# Side-chain swaps in a minibinder against an Acinetobacter immunity protein

The starting design was a helical, 94-residue minibinder that laid helices 4 and 5 against an Acinetobacter Immunity protein 35 domain-containing protein. All structures and binding outcomes described here were computed, and none was measured.

Target, possibly one domain of the protein: MNFIQAKEIALKELTEISNYLGEKCIFFKTYEVKDKGWVFSYNTEEYLLKQNYSHALAGNHPMFVTLDGKLKYINLEEYDKLFENTWTKVIVE

Starting binder: MLENLEKENFEGLSEEEKEKKAKEYFDEAKKLSDKKSDVEEFEKLLYEIIKNEKSSRAINLAKIKQNKEFVKKYPDNDELIEKVLLAFLVFVPF

Here is the predicted structure of the unmutated complex.
Amino acid sequence: MNFIQAKEIALKELTEISNYLGEKCIFFKTYEVKDKGWVFSYNTEEYLLKQNYSHALAGNHPMFVTLDGKLKYINLEEYDKLFENTWTKVIVE
Amino acid sequence: MLENLEKENFEGLSEEEKEKKAKEYFDEAKKLSDKKSDVEEFEKLLYEIIKNEKSSRAINLAKIKQNKEFVKKYPDNDELIEKVLLAFLVFVPF
């Protein structure tokens, strides 16, 4: 699996989040984790692009897409373990 | 404001330093709030995230809903929301 395929999986789920909230969300922090997969952080477009704090999300879990194409949400402990000296940052979009 | 939040760099802080920094931001948020208990309840959400929270789609959606309800109470207080976001960002870089 490559990044483009992983992003397509994550975008499908992000559309569901956007529908749940009733407003558009976009990715802003995307990391490739060597030999494990990709982490996608997201927030509302209003917050990220227009600095509208009243639309900001806090504490939402990022998406993690594994090398075999499975998507899950990860908590802080899982997030920290992924980045223990094994991360390579990829800034996309 | 994303640029402002990205300018705050918490990498390299010890766990103790992170706890102190987040408490400082929550204390500032409490000073800005008309009802300190709203901030305290949101502070409890962060500590639940830190300690042992399970990660599932249903849990994530519930947290997002709780977040939106809190922010709706303070639509004109960007400084309050910024302090809460900064407190979360210390531990929760996502």

Both helices met the target loop spanning Ala56 to Pro62. On helix 4, binder Leu61 and Ile64 covered target Ile17, Tyr20 and Leu21, flanked by salt bridges from binder Arg57 to target Glu13 and from binder Lys68 to target Glu23. Helix 5 rested against target Tyr53.

## L85Y+P93G

Predicted binding was essentially unchanged, and the parent was kept. On helix 5, binder Tyr85 traded the leucine's contacts with target Tyr47 and Tyr53 for a hydrogen bond to the target Ala56 backbone. In the binder's tail, Gly93 kept a backbone hydrogen bond to target Lys29 but lost target Tyr79.

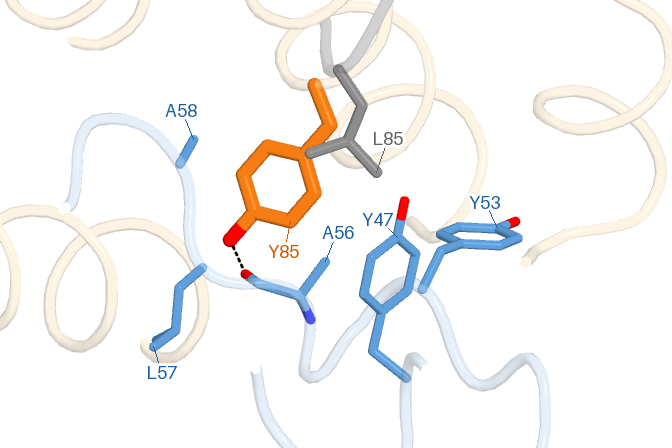
L85Y near target Tyr47, Tyr53 and Ala56, with the old side chain gray, the new one orange and target residues blue. These views use one predicted model apiece and draw its polar contacts as dashes; the description keeps to bonds found in a majority of the models.

## M1G+N4G+N60M

This variant came out level and was not retained. Binder Gly1 lost target Tyr53, while position 4 had no stable contact either way. Binder Met60 gave up hydrogen bonds to target Tyr42 and the His61 backbone but lay against target Asn60, His61 and Tyr73, so nonpolar contact may have compensated.

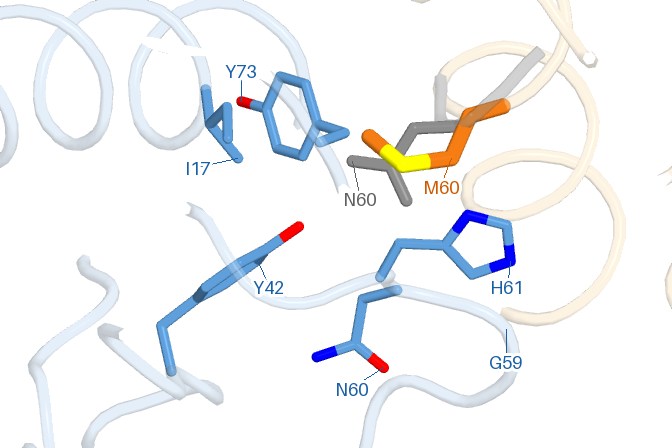
N60M near target Tyr42, His61 and Tyr73.

## S56E+V71G

The pair gave a predicted loss. At opposite ends of helix 4, binder Ser56 had grazed target Tyr73 and binder Val71 had contacted target Ser54. The variant could not be placed reliably, leaving its contacts unknown.

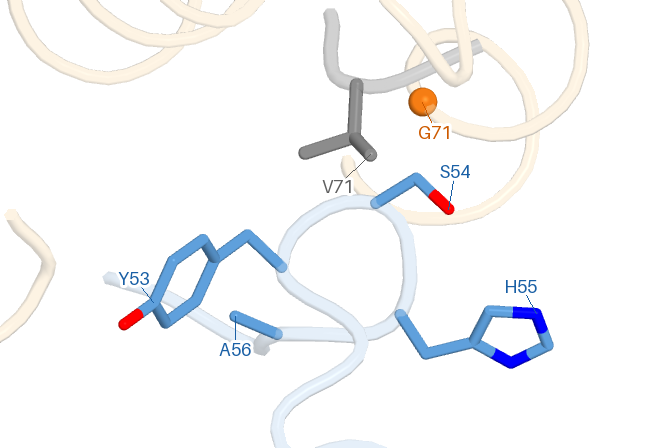
V71G near target Tyr53 and Ser54.

## S56E

Alone, this swap also weakened predicted binding and left the pose uncertain. Glutamate was thus enough to harm this parent, although the serine's marginal contact with target Tyr73 did not explain why.

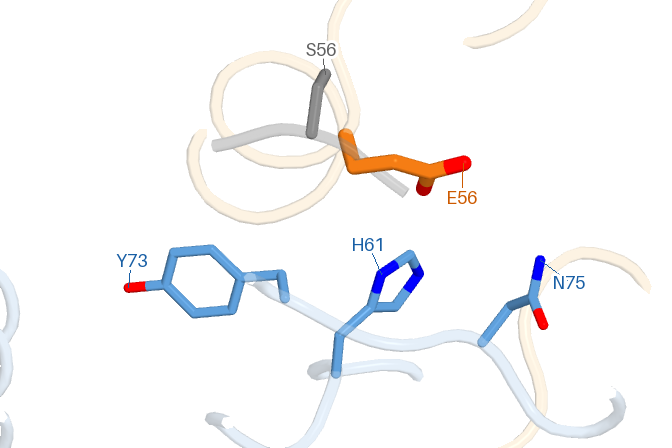
S56E near target His61, Tyr73 and Asn75.

## F42I+S55D+K68L

The modelled interface deteriorated sharply, and no dependable pose emerged. Binder Phe42 had only brushed target Ala58, whereas binder Ser55 had hydrogen-bonded to target Glu78, which aspartate might repel. Leucine at binder position 68 could not keep the salt bridge to target Glu23. The effects were not separated.

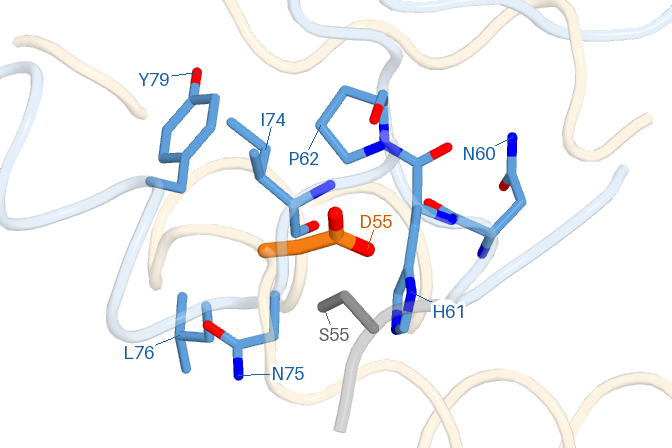
S55D overlaid on the parent's pose, near target Ile74 and Asn75.

## E11K+E53L+K65A

This was a far poorer predicted binder, with an unresolved placement. In the parent, binder Glu11 had no stable target contact, Glu53 made a backbone hydrogen bond to target Asn75, and binder Lys65 skimmed target Tyr20. These sparse contacts did not account for so large a loss.

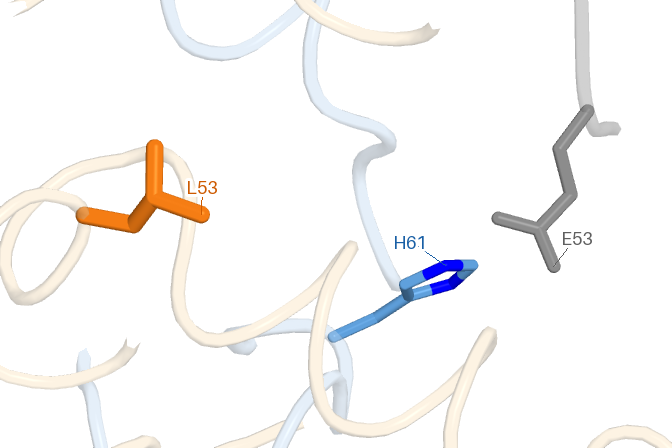
E53L overlaid on the parent's pose, near target His61.

## F88V

The variant came out behind in the prediction. On helix 5, binder Phe88 had covered target Ala58 and Gly59. The smaller valine may have covered less of that loop in this parent, but the pose was too uncertain to tell.

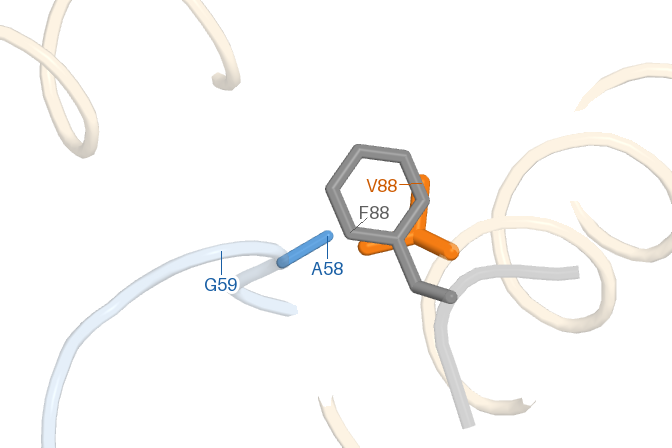
F88V beside target Ala58 and Gly59.

## D78P

The prediction hardly moved, and the parent stayed. Binder Pro78 lost the aspartate's contact with target Tyr53, while binder Leu61 reached target Ile17 and binder Ile64 reached target Tyr42. Proline is often tolerated near a helix's start, as it apparently was in helix 5.

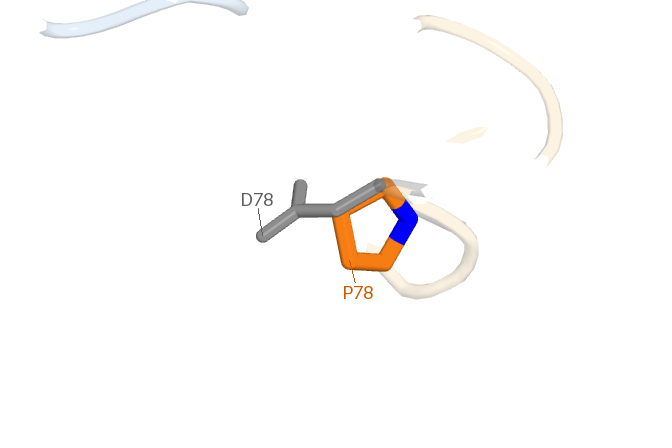
D78P with the parent overlaid on the new pose and no target residue close enough to draw.

## K65Y+D78W+P93W

A large predicted loss followed. Binder Lys65, Asp78 and Pro93 had sat by target Tyr20, Tyr53 and Tyr79, respectively. Three bulky aromatics may have crowded the interface, but no trustworthy pose was available to test that idea.

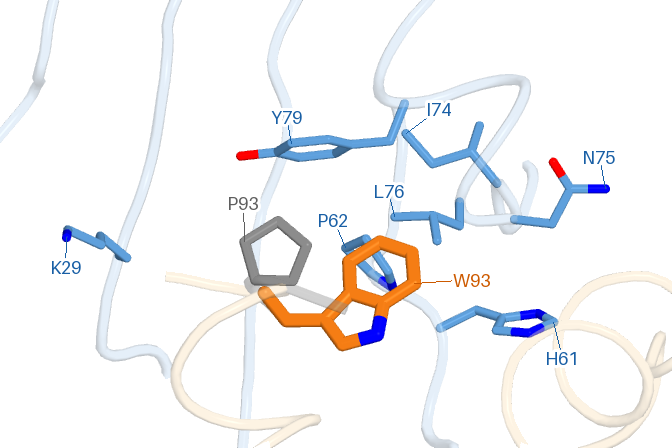
P93W near target Lys29, Leu76 and Tyr79.

## E53M

Predicted binding was weaker and the placement doubtful. Binder Glu53 had bonded to target Asn75 through backbone, which methionine could also do, so the contacts offered no clear cause. Both variants with a hydrophobic residue at this loop position had fared poorly.

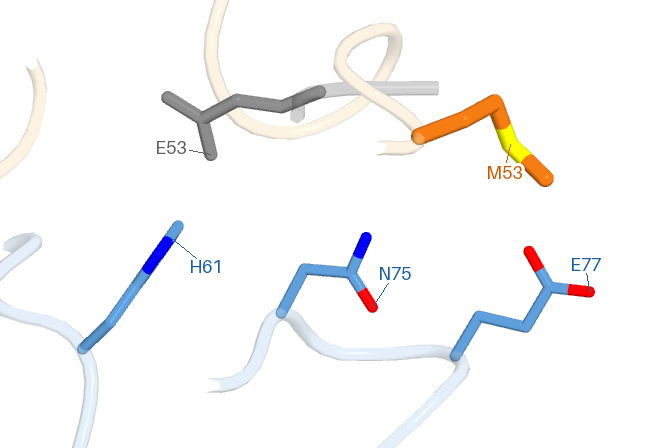
E53M near target His61, Asn75 and Glu77.

## N60M+N67V+F88V

The modelled interface improved, and this variant became the parent. Binder Met60 lay against target His61 and Tyr73 without the asparagine's hydrogen bonds. Binder Val67 and Val88 both met target Ala58; the former lost target Leu57 and a bond to the Ala58 backbone, and the latter lost target Gly59. Binder Phe94 moved to target Phe28.

A more nonpolar face may have suited the target loop. N60M had been neutral alongside other swaps, F88V unfavorable alone and N67V never isolated, so the gain could be assigned only to the combination.

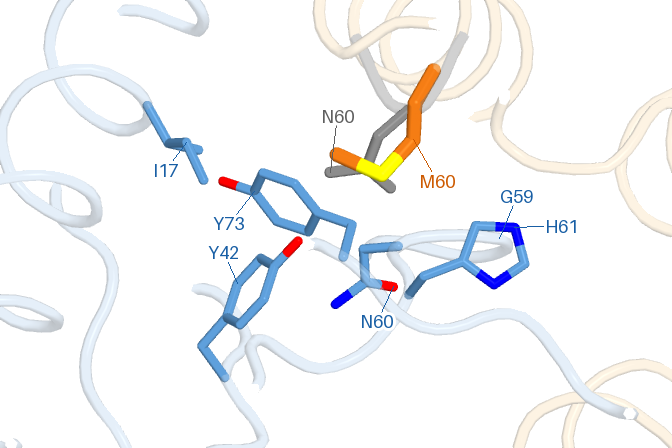
N60M beside target Tyr42, Asn60, His61 and Tyr73.

## E11D+L61D+L85W

The variant fell far behind the new parent in the prediction and had no reliable pose. Binder Leu61 had covered target Ile17 and Tyr20, a hydrophobic patch where aspartate would probably be costly to bury. Tryptophan may also have been too large where binder Leu85 grazed target Ala56. Binder Glu11 had no stable contact.

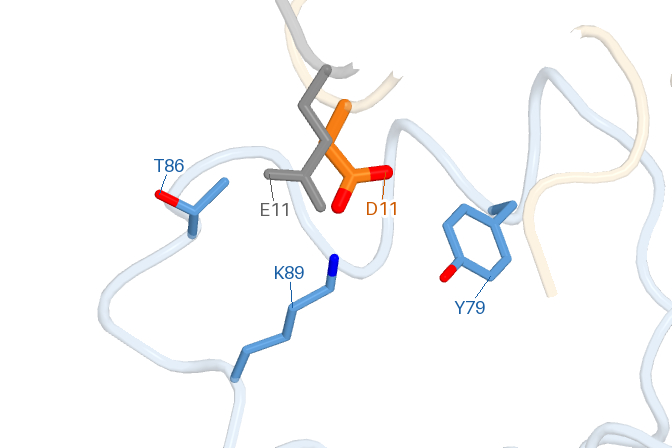
E11D overlaid on the parent's pose, near target Tyr79, Thr86 and Lys89.

## F94I

Predicted binding held steady, and the swap was not kept. The binder's terminal isoleucine contacted target Phe28 as phenylalanine had, suggesting that an aromatic ring was unnecessary there.

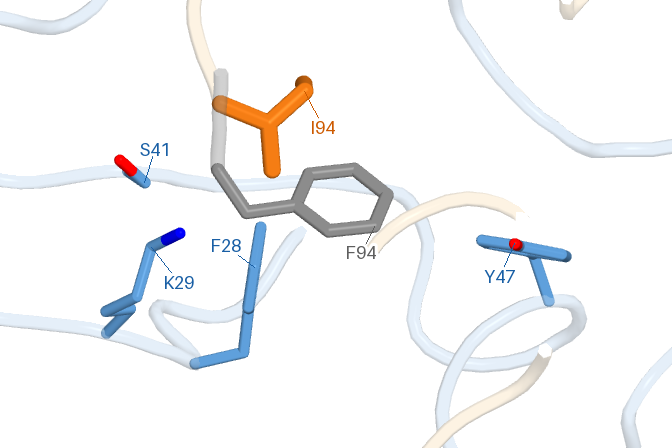
F94I near target Phe28 and Lys29.

## M60L

Leucine made a poorer predicted binder. It kept target His61 and Tyr73 and added target Asn60, so lost contacts were not the explanation. Flexible, unbranched methionine may have fitted against the rings more comfortably.

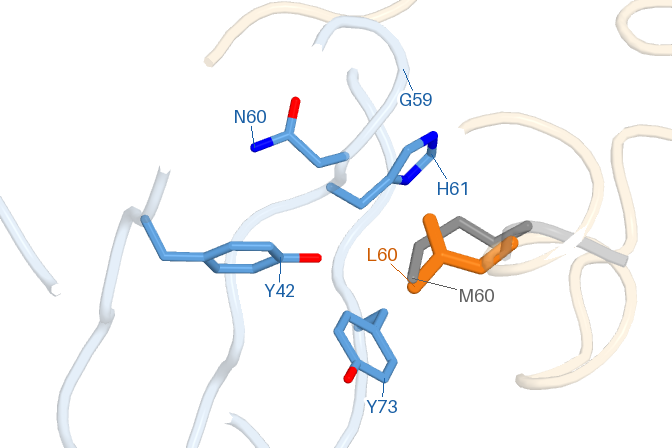
M60L beside target Asn60, His61 and Tyr73.

## S56E+V71G

On this parent the pair produced a predicted gain, and both swaps were carried forward. Binder position 56 had no stable contact before or after, and Gly71 only brushed target Ser54, against which valine had rested. The pose shifted: binder Lys65 gained target Leu21 and a hydrogen bond to the target Tyr20 backbone. Meanwhile, binder Val67 left target Ala58, binder Phe94 left target Phe28, and binder Glu11 approached the like-charged target Asp80.

The benefit seemed indirect, perhaps through repositioning. The same pair had harmed the starting design, so its effect depended on the surrounding sequence.

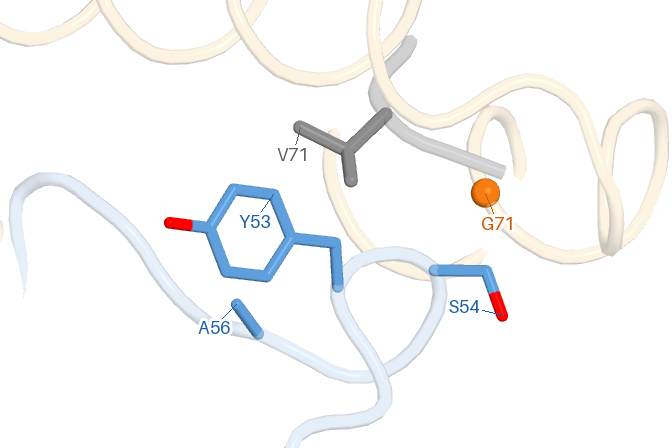
V71G near target Tyr53, Ser54 and Ala56.

## P75K

The result was a predicted tie, and the parent was kept. In a binder loop, Pro75 had skimmed target Asn52 and Ser54, and lysine skimmed only Ser54, consistent with a peripheral position.

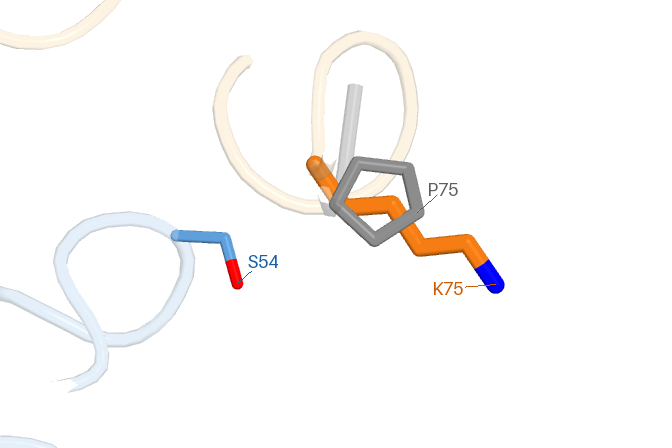
P75K near target Ser54.

## L89D

Predicted binding was stronger, and the swap was adopted. On helix 5, binder Asp89 kept the leucine's contact with target Ala58 and added a hydrogen bond to the target Gly59 backbone. A carboxylate can accept a bond from a backbone amide, which plausibly anchored the helix. The pose shifted again, returning binder Val67 to target Ala58 and separating binder Glu11 from target Asp80, and either change may have helped.

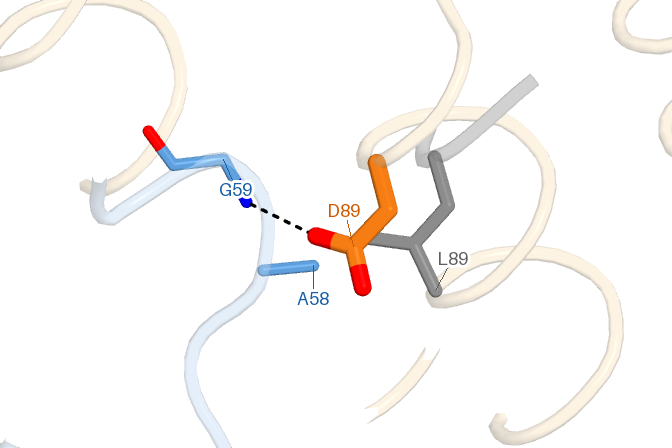
L89D beside target Ala58 and Gly59.

## The final design: S56E+N60M+N67V+V71G+F88V+L89D

The best design overall was a far better predicted binder than the start, with a confidently modelled interface.

Final binder: MLENLEKENFEGLSEEEKEKKAKEYFDEAKKLSDKKSDVEEFEKLLYEIIKNEKSERAIMLAKIKQVKEFGKKYPDNDELIEKVLLAVDVFVPF

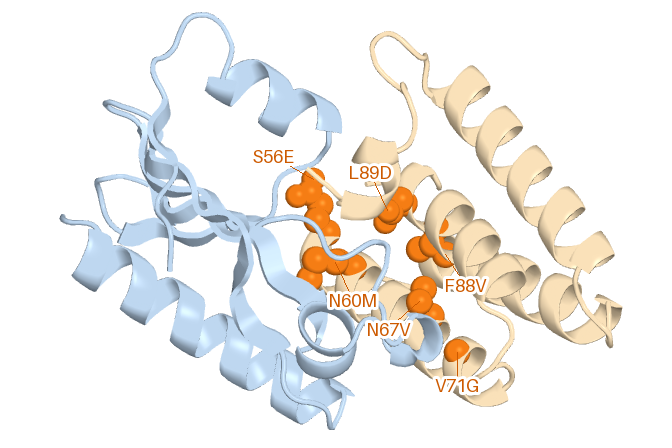
The final complex, with the target pale blue, the binder pale orange and side chains that differ from the start as orange spheres.

## What the predictions favored

Helix 4 carried much of the interface, with a nonpolar middle and basic flanks. Binder Leu61 and Ile64 covered target Tyr20 and Leu21, supported by binder Lys65. Binder Arg57 paired with target Glu13 and Glu16, and binder Lys68 with target Glu23, although none of these positions was tested alone.

Along the target loop, the predictions favored methionine over leucine at binder position 60, against target His61 and Tyr73. With that methionine, they favored valines at binder positions 67 and 88 around target Ala58, and then aspartate at 89 to engage the target Gly59 backbone. Binder Asp78 and Ile81 contacted target Tyr53, and binder Leu85 met target Ala56 and Ala58.

Binder positions 75, 78 and 94 tolerated the single swaps tried. The predictions disfavored a hydrophobic residue at 53 in the starting design, as well as combinations that put aspartate at 55 or 61, removed Lys68 or introduced tryptophan at the interface.